A phenylalanine on one of the target's strands is the landmark of this site, set among loops that carry both greasy and charged side chains. The target is a DUF1877 family protein from Bacillales, possibly just one domain of it, and the binder is a 66-residue minibinder. All structures and binding effects described here come from computation, and none is an experimental result.

Target sequence: MGMCGNYMIANDEMIDSWIAGTIDLYEVELKEEDMLDIDKTWQAIPYTLCGELMDGEPPFCYVVPLLTDQAVEFGEFGAFYLHSEQVKAAYEAIANMSESALKEKYHFPTLVENDVYPLHEGDEAEGFFAYMFHHFQSIQAFFKRAAEKEKGLIFYIS

Starting binder: MRKIYKGELEIPLFFYVRRKFKGGDEEILREVIDELAELDVDEEDLEEVVEELIEKVRRKLEERRQ

In silico complex, binder last:
């Protein structure tokens, strides 16, 4: 088992209530369509888009939103949130990003040098890129749906 | 003795240090996490090491602002 990144669509009012501690997120009913599991790609994607894991430059840092000023104690590994306007900004930035555009940002030696999870001895640049890109496409579709609904997101690692 | 892995443990460490800081200075928090990622710390010593690093970094930054 490893650590997987997960998104959950939530409206801004629910997110604010959750941050304030006035609702219990575990008691909220969630549809499968409002959730996305990006497996172990939650480090490779921000490194590729932003050059760093946490607190990269907006709007690309919102794609996998490891934002130190938008963090919430939750579960074993914590959570992060985005309000709807940040989701929209992220989607506008990635909506038309092609495979070749993402590949131009991809630098496998840098990921290895920074010990990016889940890289192991023997991983190859092309195979790892294909793995990462597959989940990036899922993120593009998910952010489109969230942005069209004018909703925010909660991101957590499990 | 186990080494703390930068990759898979960076986010858990962030939340651990943040909890000890109780909403403190983000610059100090980030610097503490960066120093922890470079250390070979046994999991059972983590709490003590983190507390020492928080105080060390806080003192360093206070000296810099004077």
């Amino acid at each position: 088992m490893g650590m997987c990144g997960n998104y959950m669509i939530a409206n801004d009012e629910m997110i604010d209530s959750w941050i304030a501690g006035t609702i219990d997120l575990y008691e909220v009913e969630l549809k499968e369509e409002d959730m996305l599991d990006i497996d172990k790609t939650w480090q490779a994607i921000p490194y590729t888009l932003c050059g760093e894991l946490m607190d990269g430059e907006p709007p690309f840092c919102y794609v996998v939103p490891l934002l130190t000023d938008q963090a919430v104690e939750f579960g074993e590994f914590g959570a992060f949130y985005l309000h709807s306007e940040q989701v929209k900004a992220a989607y506008e930035a990635i909506a038309n990003m092609s495979e070749s555009a993402l590949k131009e940002k991809y630098h496998f030696p840098t990921l290895v040098e920074n010990d990016v999870y889940p890289l192991h001895e023997g991983d190859e640049a092309e195979g790892f890129f294909a793995y990462m890109f597959h989940h990036f496409q899922s993120i593009q579709a998910f952010f489109k749906r969230a942005a069209e609904k004018e909703k925010g997101l909660i991101f957590y690692i499990s | 003795m186990r080494k703390i892995y930068k990759g898979e443990l960076e986010i858990p460490l962030f939340f651990y240090v943040r909890r000890k800081f109780k909403g403190g200075d983000e610059e100090i928090l980030r610097e503490v996490i960066d120093e922890l990622a470079e250390l070979d710390v046994d999991e059972e010593d983590l709490e003590e090491v983190v507390e020492e690093l928080i105080e060390k970094v806080r003192r360093k930054l206070e000296e810099r602002r004077q």

That phenylalanine is the target's Phe80, and the binder's first helix lies across it. Every mutation below is in the binder, and the residues it is said to touch are the target's.

Round 1 changes leucine 9 to phenylalanine and phenylalanine 14 to isoleucine, both in the first helix. Leu9 has no consistent partner, while Phe14 rests on Met54, Thr68, Ala71 and Phe80. The pair is predicted to weaken binding, and the model cannot place the variant reliably. A shorter, branched side chain probably covers less of that patch than a ring does, though Phe9 may share the blame.

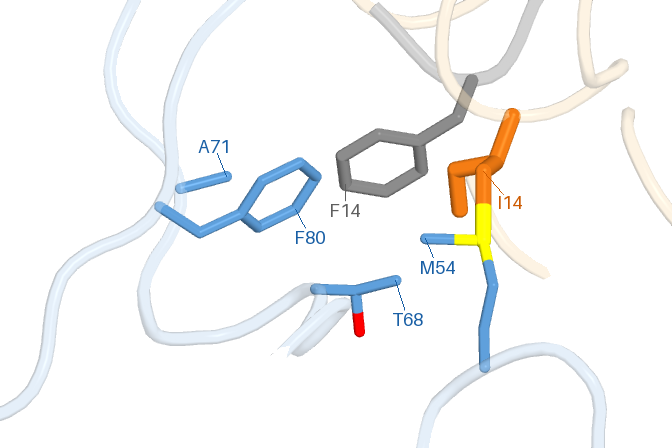
Phenylalanine 14 to isoleucine beside Met54, Thr68, Ala71 and Phe80, with the old side chain gray, the new one orange and target residues blue. These views use one predicted model apiece and draw its polar contacts as dashes; the text follows the consensus of the predictions, so the two can differ.

In round 2, phenylalanine 15 goes to tyrosine and arginine 18 to asparagine. Phe15 lies against Ala71, Phe77, Gly78 and Phe80, and Arg18, just past the helix, hydrogen-bonds to the backbone of Ala71. The modelled interaction gets weaker, with no dependable pose to inspect. The added hydroxyl may be hard to accommodate, or asparagine may be too short to reach the backbone.

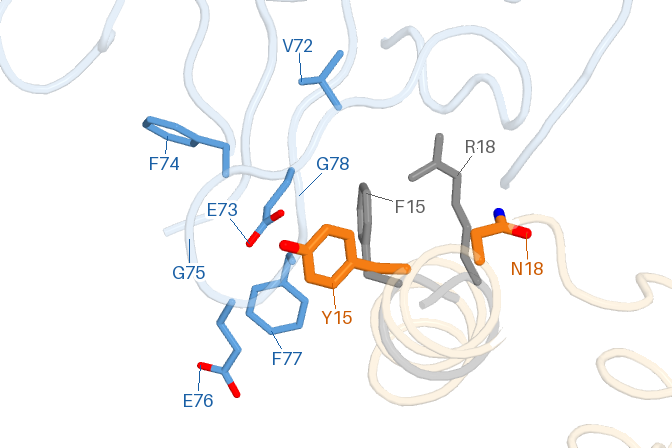
Phenylalanine 15 to tyrosine and arginine 18 to asparagine, with the target stretch from Val72 to Gly78.

Round 3 takes arginine 19 to methionine and glutamate 26 to valine. The loop residue Arg19 forms a salt bridge with Glu73, whereas Glu26, in the second helix, only grazes Thr68. This variant ranks worse, and its position on the target is uncertain. Methionine has no charge to offer Glu73, which makes the salt bridge the likelier loss.

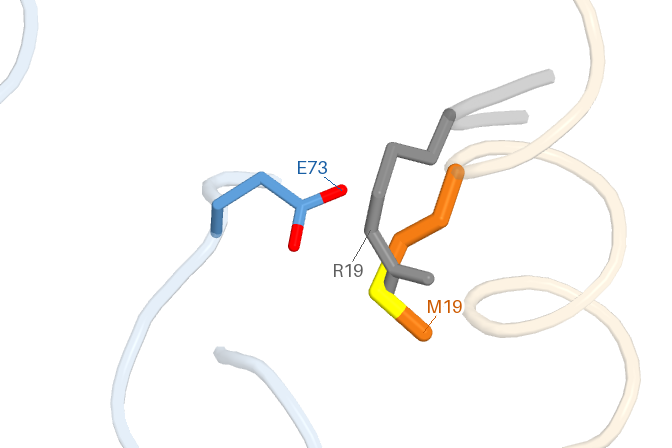
Arginine 19 to methionine near target Glu73, with the variant laid onto the earlier pose.

Isoleucine 11 to glycine and phenylalanine 15 to arginine make up round 4. Ile11 sits among Trp42, Met54, Leu66, Phe80 and Ile157, a turn of helix away from Phe15 and its patch around Phe77. Predicted binding is weaker, and no trustworthy arrangement emerges. Glycine would leave a hydrophobic pocket empty and loosen the helix, while arginine would bring charge to a largely nonpolar surface.

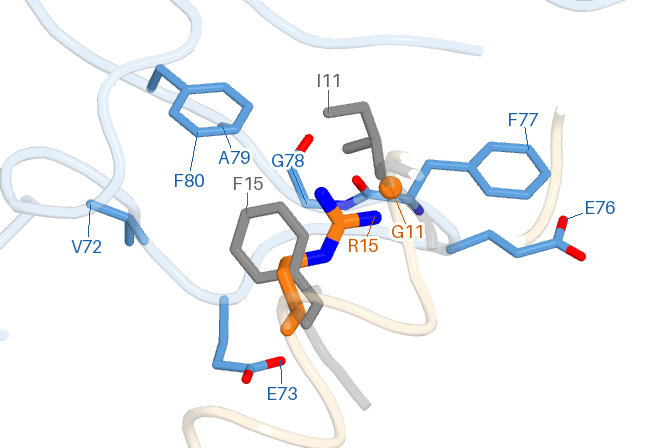
Phenylalanine 15 to arginine and isoleucine 11 to glycine, laid onto the earlier pose, with target Glu73, Phe77, Gly78 and Phe80.

Round 5 mutates isoleucine 11 to arginine and arginine 18 to glycine, at the Trp42 pocket and the hydrogen bond to Ala71 respectively. Together they are predicted to be damaging. The new contacts cannot be read with confidence, but burying a charge among hydrocarbon side chains is usually costly, and glycine has no side chain to keep the bond.

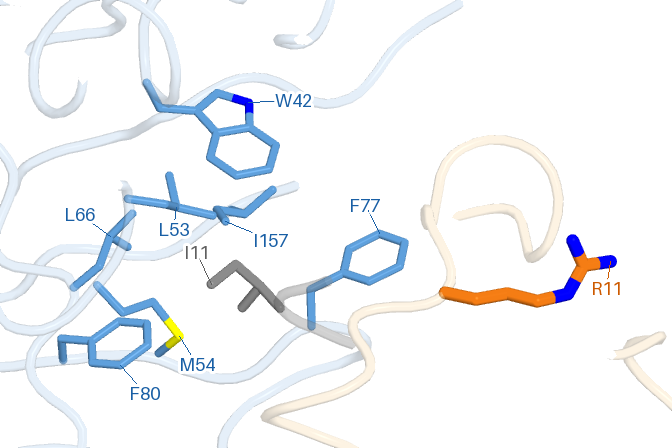
Isoleucine 11 to arginine, laid onto the earlier pose, among target Trp42, Met54, Leu66, Phe80 and Ile157.

Round 6 pairs phenylalanine 14 to leucine with arginine 19 to glutamine. The old residues supply the ring against Met54 and Phe80 and the salt bridge to Glu73. The design ranks worse and has no well-defined pose. Each replacement keeps only part of the original chemistry, greasiness without a ring or polarity without a charge, and either shortfall could matter.

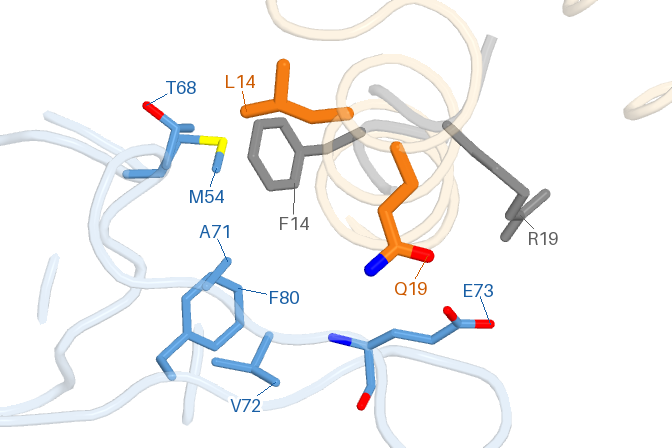
Phenylalanine 14 to leucine and arginine 19 to glutamine, with target Met54, Thr68, Ala71, Glu73 and Phe80.

In round 7, isoleucine 11 goes to alanine and glutamate 26 to lysine. Ile11 occupies the pocket at Trp42, and Glu26 just brushes Thr68. The modelled interaction weakens, leaving the binder's placement in doubt. Alanine is nonpolar and suits a helix, so the pocket may also need bulk, although the charge reversal at 26 could contribute.

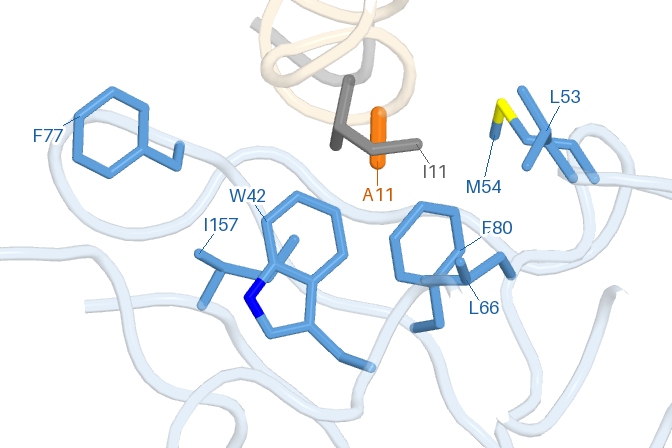
Isoleucine 11 to alanine among target Trp42, Met54, Leu66, Phe80 and Ile157.

Round 8 changes phenylalanine 15 to leucine and arginine 18 to tyrosine, replacing the ring beside Phe77 and Gly78 and the hydrogen-bond donor to Ala71. The combination is predicted to weaken binding, and the model settles on no convincing complex. Leucine may lack the flat face this patch takes, and a rigid tyrosine may not reach where arginine does.

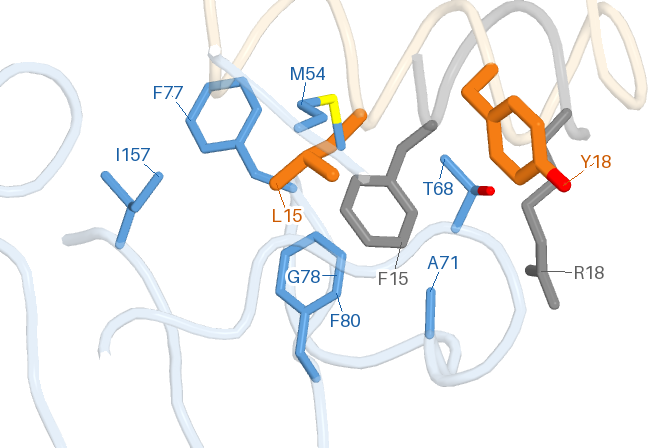
Phenylalanine 15 to leucine and arginine 18 to tyrosine, with target Thr68, Ala71, Phe77, Gly78 and Phe80.

Round 9 takes glutamate 10 to leucine and glycine 23 to lysine. Glu10, in the first helix, leans on Leu53, and Gly23 sits in a loop with no regular target contact. Predicted binding is stronger, so this becomes the best design so far and both mutations carry forward. Leu10 touches Met54 as well as Leu53, and the binder's Lys6 now meets Asp115. Lys23 finds no steady partner. Trading a carboxylate for hydrocarbon beside greasy residues is the plausible gain, though an indirect effect of Lys23 remains possible.

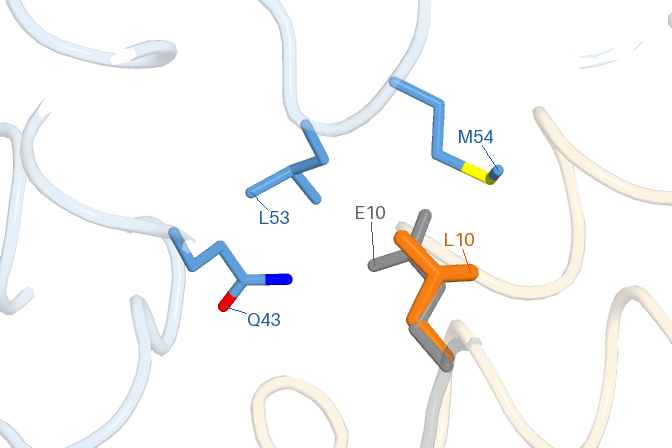
Glutamate 10 to leucine, with target Gln43, Leu53 and Met54.

Proline 12 to phenylalanine and phenylalanine 15 to valine follow in round 10. Pro12 touches Phe77 from the first helix, and Phe15 now contacts Ala71, Val72, Glu73, Gly78 and Phe80. The variant ranks far worse and cannot be positioned reliably. Valine is probably too small for the space Phe15 fills, and a ring at 12 evidently does not compensate and may itself crowd Phe77.

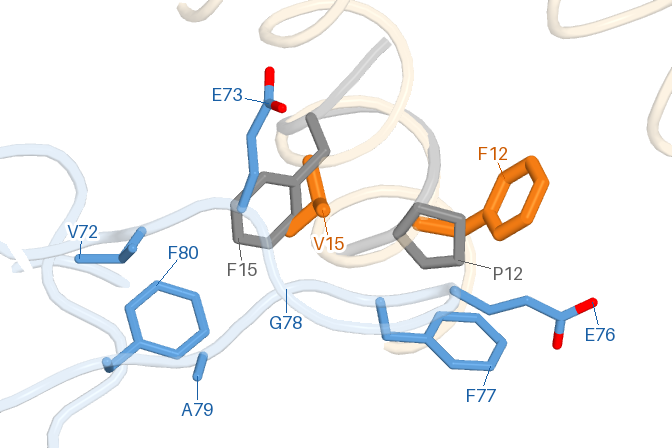
Phenylalanine 15 to valine and proline 12 to phenylalanine, with target Val72, Glu73, Phe77, Gly78 and Phe80.

Round 11 combines lysine 6 to threonine with phenylalanine 15 to leucine. Lys6 lies against Asp115 at the start of the helix, and Phe15 spans the surface from Ala71 to Phe80. The modelled interaction gets much weaker, with no credible pose. Leu15 has now fared poorly with different companions, which casts suspicion on it, but threonine also removes a positive charge near an aspartate.

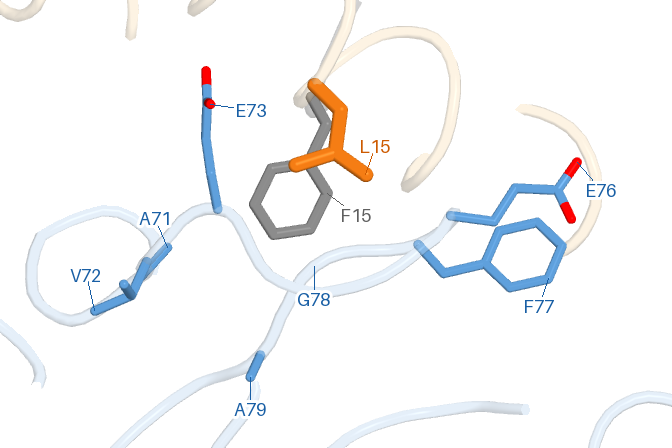
Phenylalanine 15 to leucine, with target Ala71, Val72, Glu73, Phe77 and Gly78.

In round 12, lysine 6 goes to arginine and isoleucine 33 to phenylalanine. Lys6 touches Asp115, and Ile33 reaches Met54 from the second helix. The pair is predicted to be damaging. Arg6 keeps Asp115 and adds Asn114, while Phe33 contacts Leu53 in place of Met54. The larger ring may fit less well here, but the contacts alone do not explain the decline.

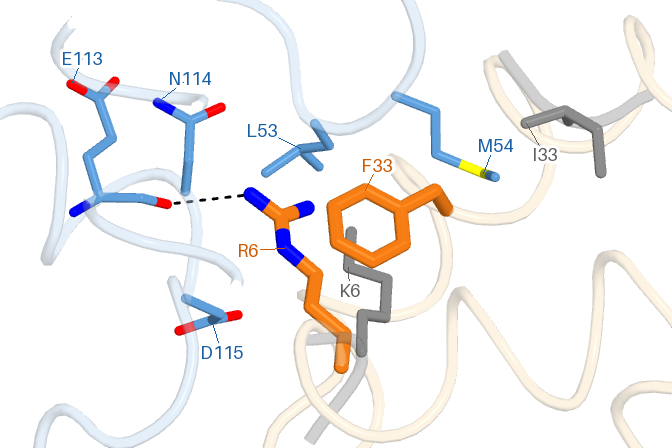
Lysine 6 to arginine and isoleucine 33 to phenylalanine, with target Leu53, Met54, Asn114 and Asp115.

Round 13 mutates lysine 6 to histidine and phenylalanine 15 to asparagine, again at the residues facing Asp115 and the patch around Gly78 and Phe80. Predicted binding is far weaker, and the model is unsure where the binder sits. A small polar amide is presumably a poor substitute for a packed ring, and histidine lacks lysine's reach and dependable charge.

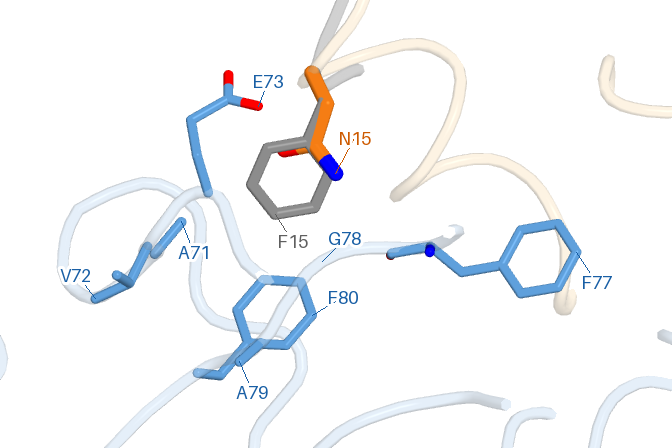
Phenylalanine 15 to asparagine, laid onto the earlier pose, with target Ala71, Glu73, Phe77, Gly78 and Phe80.

Round 14 changes tyrosine 5 to histidine and proline 12 to isoleucine. Tyr5, in the loop before the first helix, only skims Asp115 and His120, and Pro12 rests on Phe77. This is predicted to strengthen binding greatly, and both mutations join the best design so far. His5 settles against Asp115, Tyr117 and Pro118 and hydrogen-bonds to the backbone of Leu119, while Ile12 keeps Phe77. The binder's Glu8 gains a hydrogen bond to Tyr117 and its Ile11 reaches Met3, although Leu10 slips off Met54 and Phe15 off Val72. A compact polar ring seems to fit this loop better than tyrosine, and removing a proline should steady the helix. The credit cannot be divided.

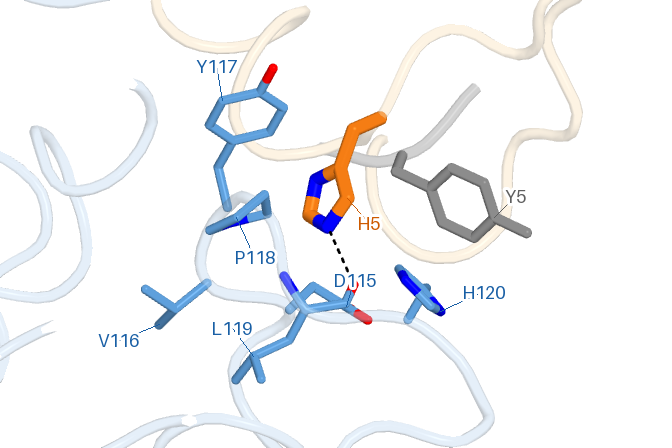
Tyrosine 5 to histidine beside the target loop from Asp115 to His120.

Round 15 takes isoleucine 12 to alanine and arginine 19 to glutamine, at the contact with Phe77 and the salt bridge with Glu73. The design ranks far worse, and its pose is unreliable. Alanine favors a helix but offers Phe77 little surface. Every variant that neutralizes position 19 has also lost ground, which suggests that the charge matters without isolating it.

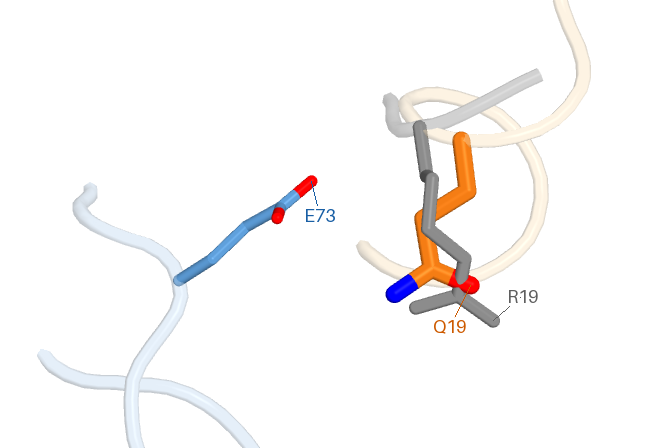
Arginine 19 to glutamine near target Glu73.

Glutamate 26 to isoleucine and leucine 36 to phenylalanine come in round 16, both in the second helix. Glu26 hardly touches Thr68, and Leu36 has no consistent target contact. The modelled interaction gets stronger, and both are kept in the best design so far. Ile26 lies against Met54, while Phe36 remains without a steady partner. The binder's His5 adds His120 and its Phe21 meets Thr68, but Arg18 gives up a hydrogen bond, by this stage to the backbone of Thr68. Extra nonpolar cover for Met54 is a likely benefit, and Phe36 could help within the binder's fold. If so, the similar valine in round 3 was either too small or outweighed by the loss of Arg19.

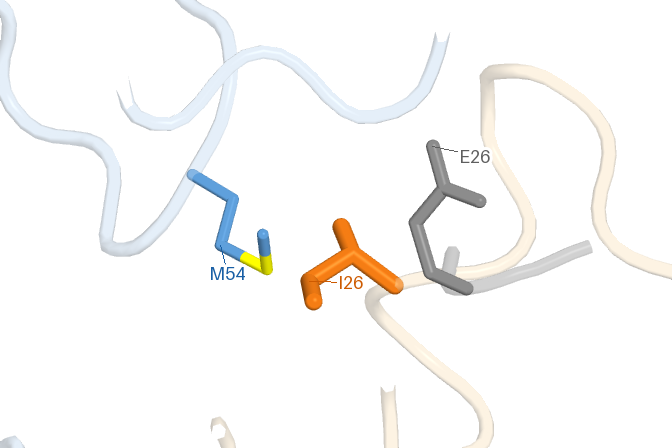
Glutamate 26 to isoleucine beside target Met54, with the old binder laid onto the new pose.

Round 17 pairs histidine 5 to phenylalanine with lysine 23 to arginine. His5 nestles along the loop from Asp115 to His120 and bonds to the Leu119 backbone, while Lys23 lightly brushes Asp55, Thr68 and Asp69. The change is predicted to be very damaging. Phe5 still covers the loop but cannot make the hydrogen bond, and Arg23 has no steady contact. The binder also loses the bonds from Arg2 to target Met1 and from Glu8 to Tyr117, along with Ile11's contact with Met3. A new salt bridge from Lys3 to Asp115 and other added contacts do not make up for this. With tyrosine also appearing in lower-ranked designs, position 5 probably needs histidine's small size and well-placed polar atoms.

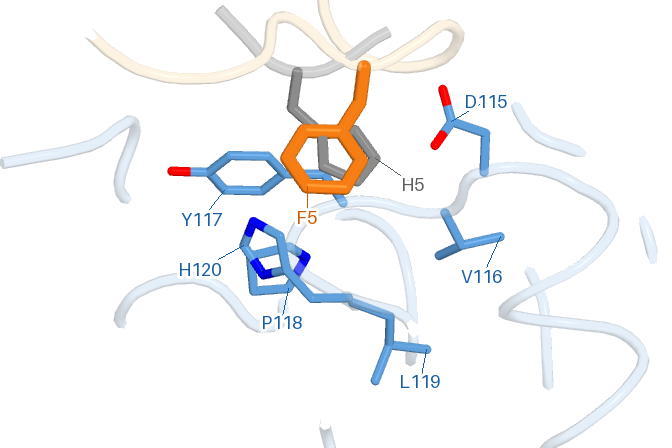
Histidine 5 to phenylalanine beside the target loop from Asp115 to His120.

The best design overall is that of round 16, which ranks far better than the start and has a confidently predicted interface. It carries His5, Leu10, Ile12, Lys23, Ile26 and Phe36.

Final binder: MRKIHKGELLIILFFYVRRKFKKGDIEILREVIDEFAELDVDEEDLEEVVEELIEKVRRKLEERRQ

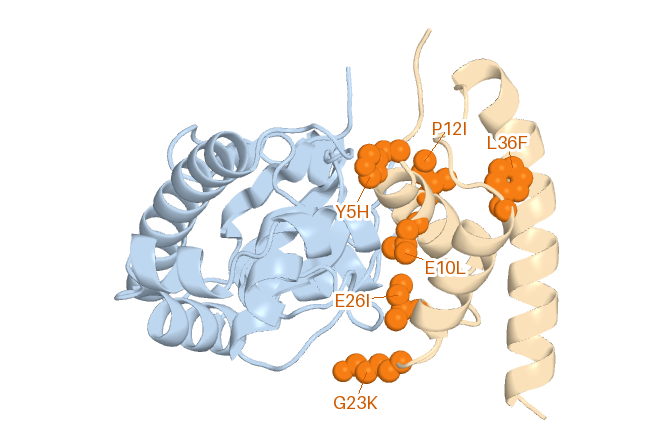
The final complex, with the target pale blue, the binder pale orange and side chains that differ from the start as orange spheres.

For this target, the predictions favor a helix with a hydrophobic face: isoleucine at binder position 11 for the pocket of Met3, Trp42, Met54 and Ile157, phenylalanines at 14 and 15 around Ala71 and Phe80, and isoleucine at 12 against Phe77. They prefer aliphatic residues to glutamates at 10 and 26, beside target Met54. At the edges they favor specific polar partners, namely His5 for the Leu119 backbone, Glu8 for Tyr117 and Arg19 for Glu73, with Lys6 kept near Asp115. They argue against shrinking 11, 14 or 15, putting polar groups at 11 or 15, neutralizing 19, or using a larger ring at 5. All mutations were tried in pairs, so each preference for a single position remains an inference.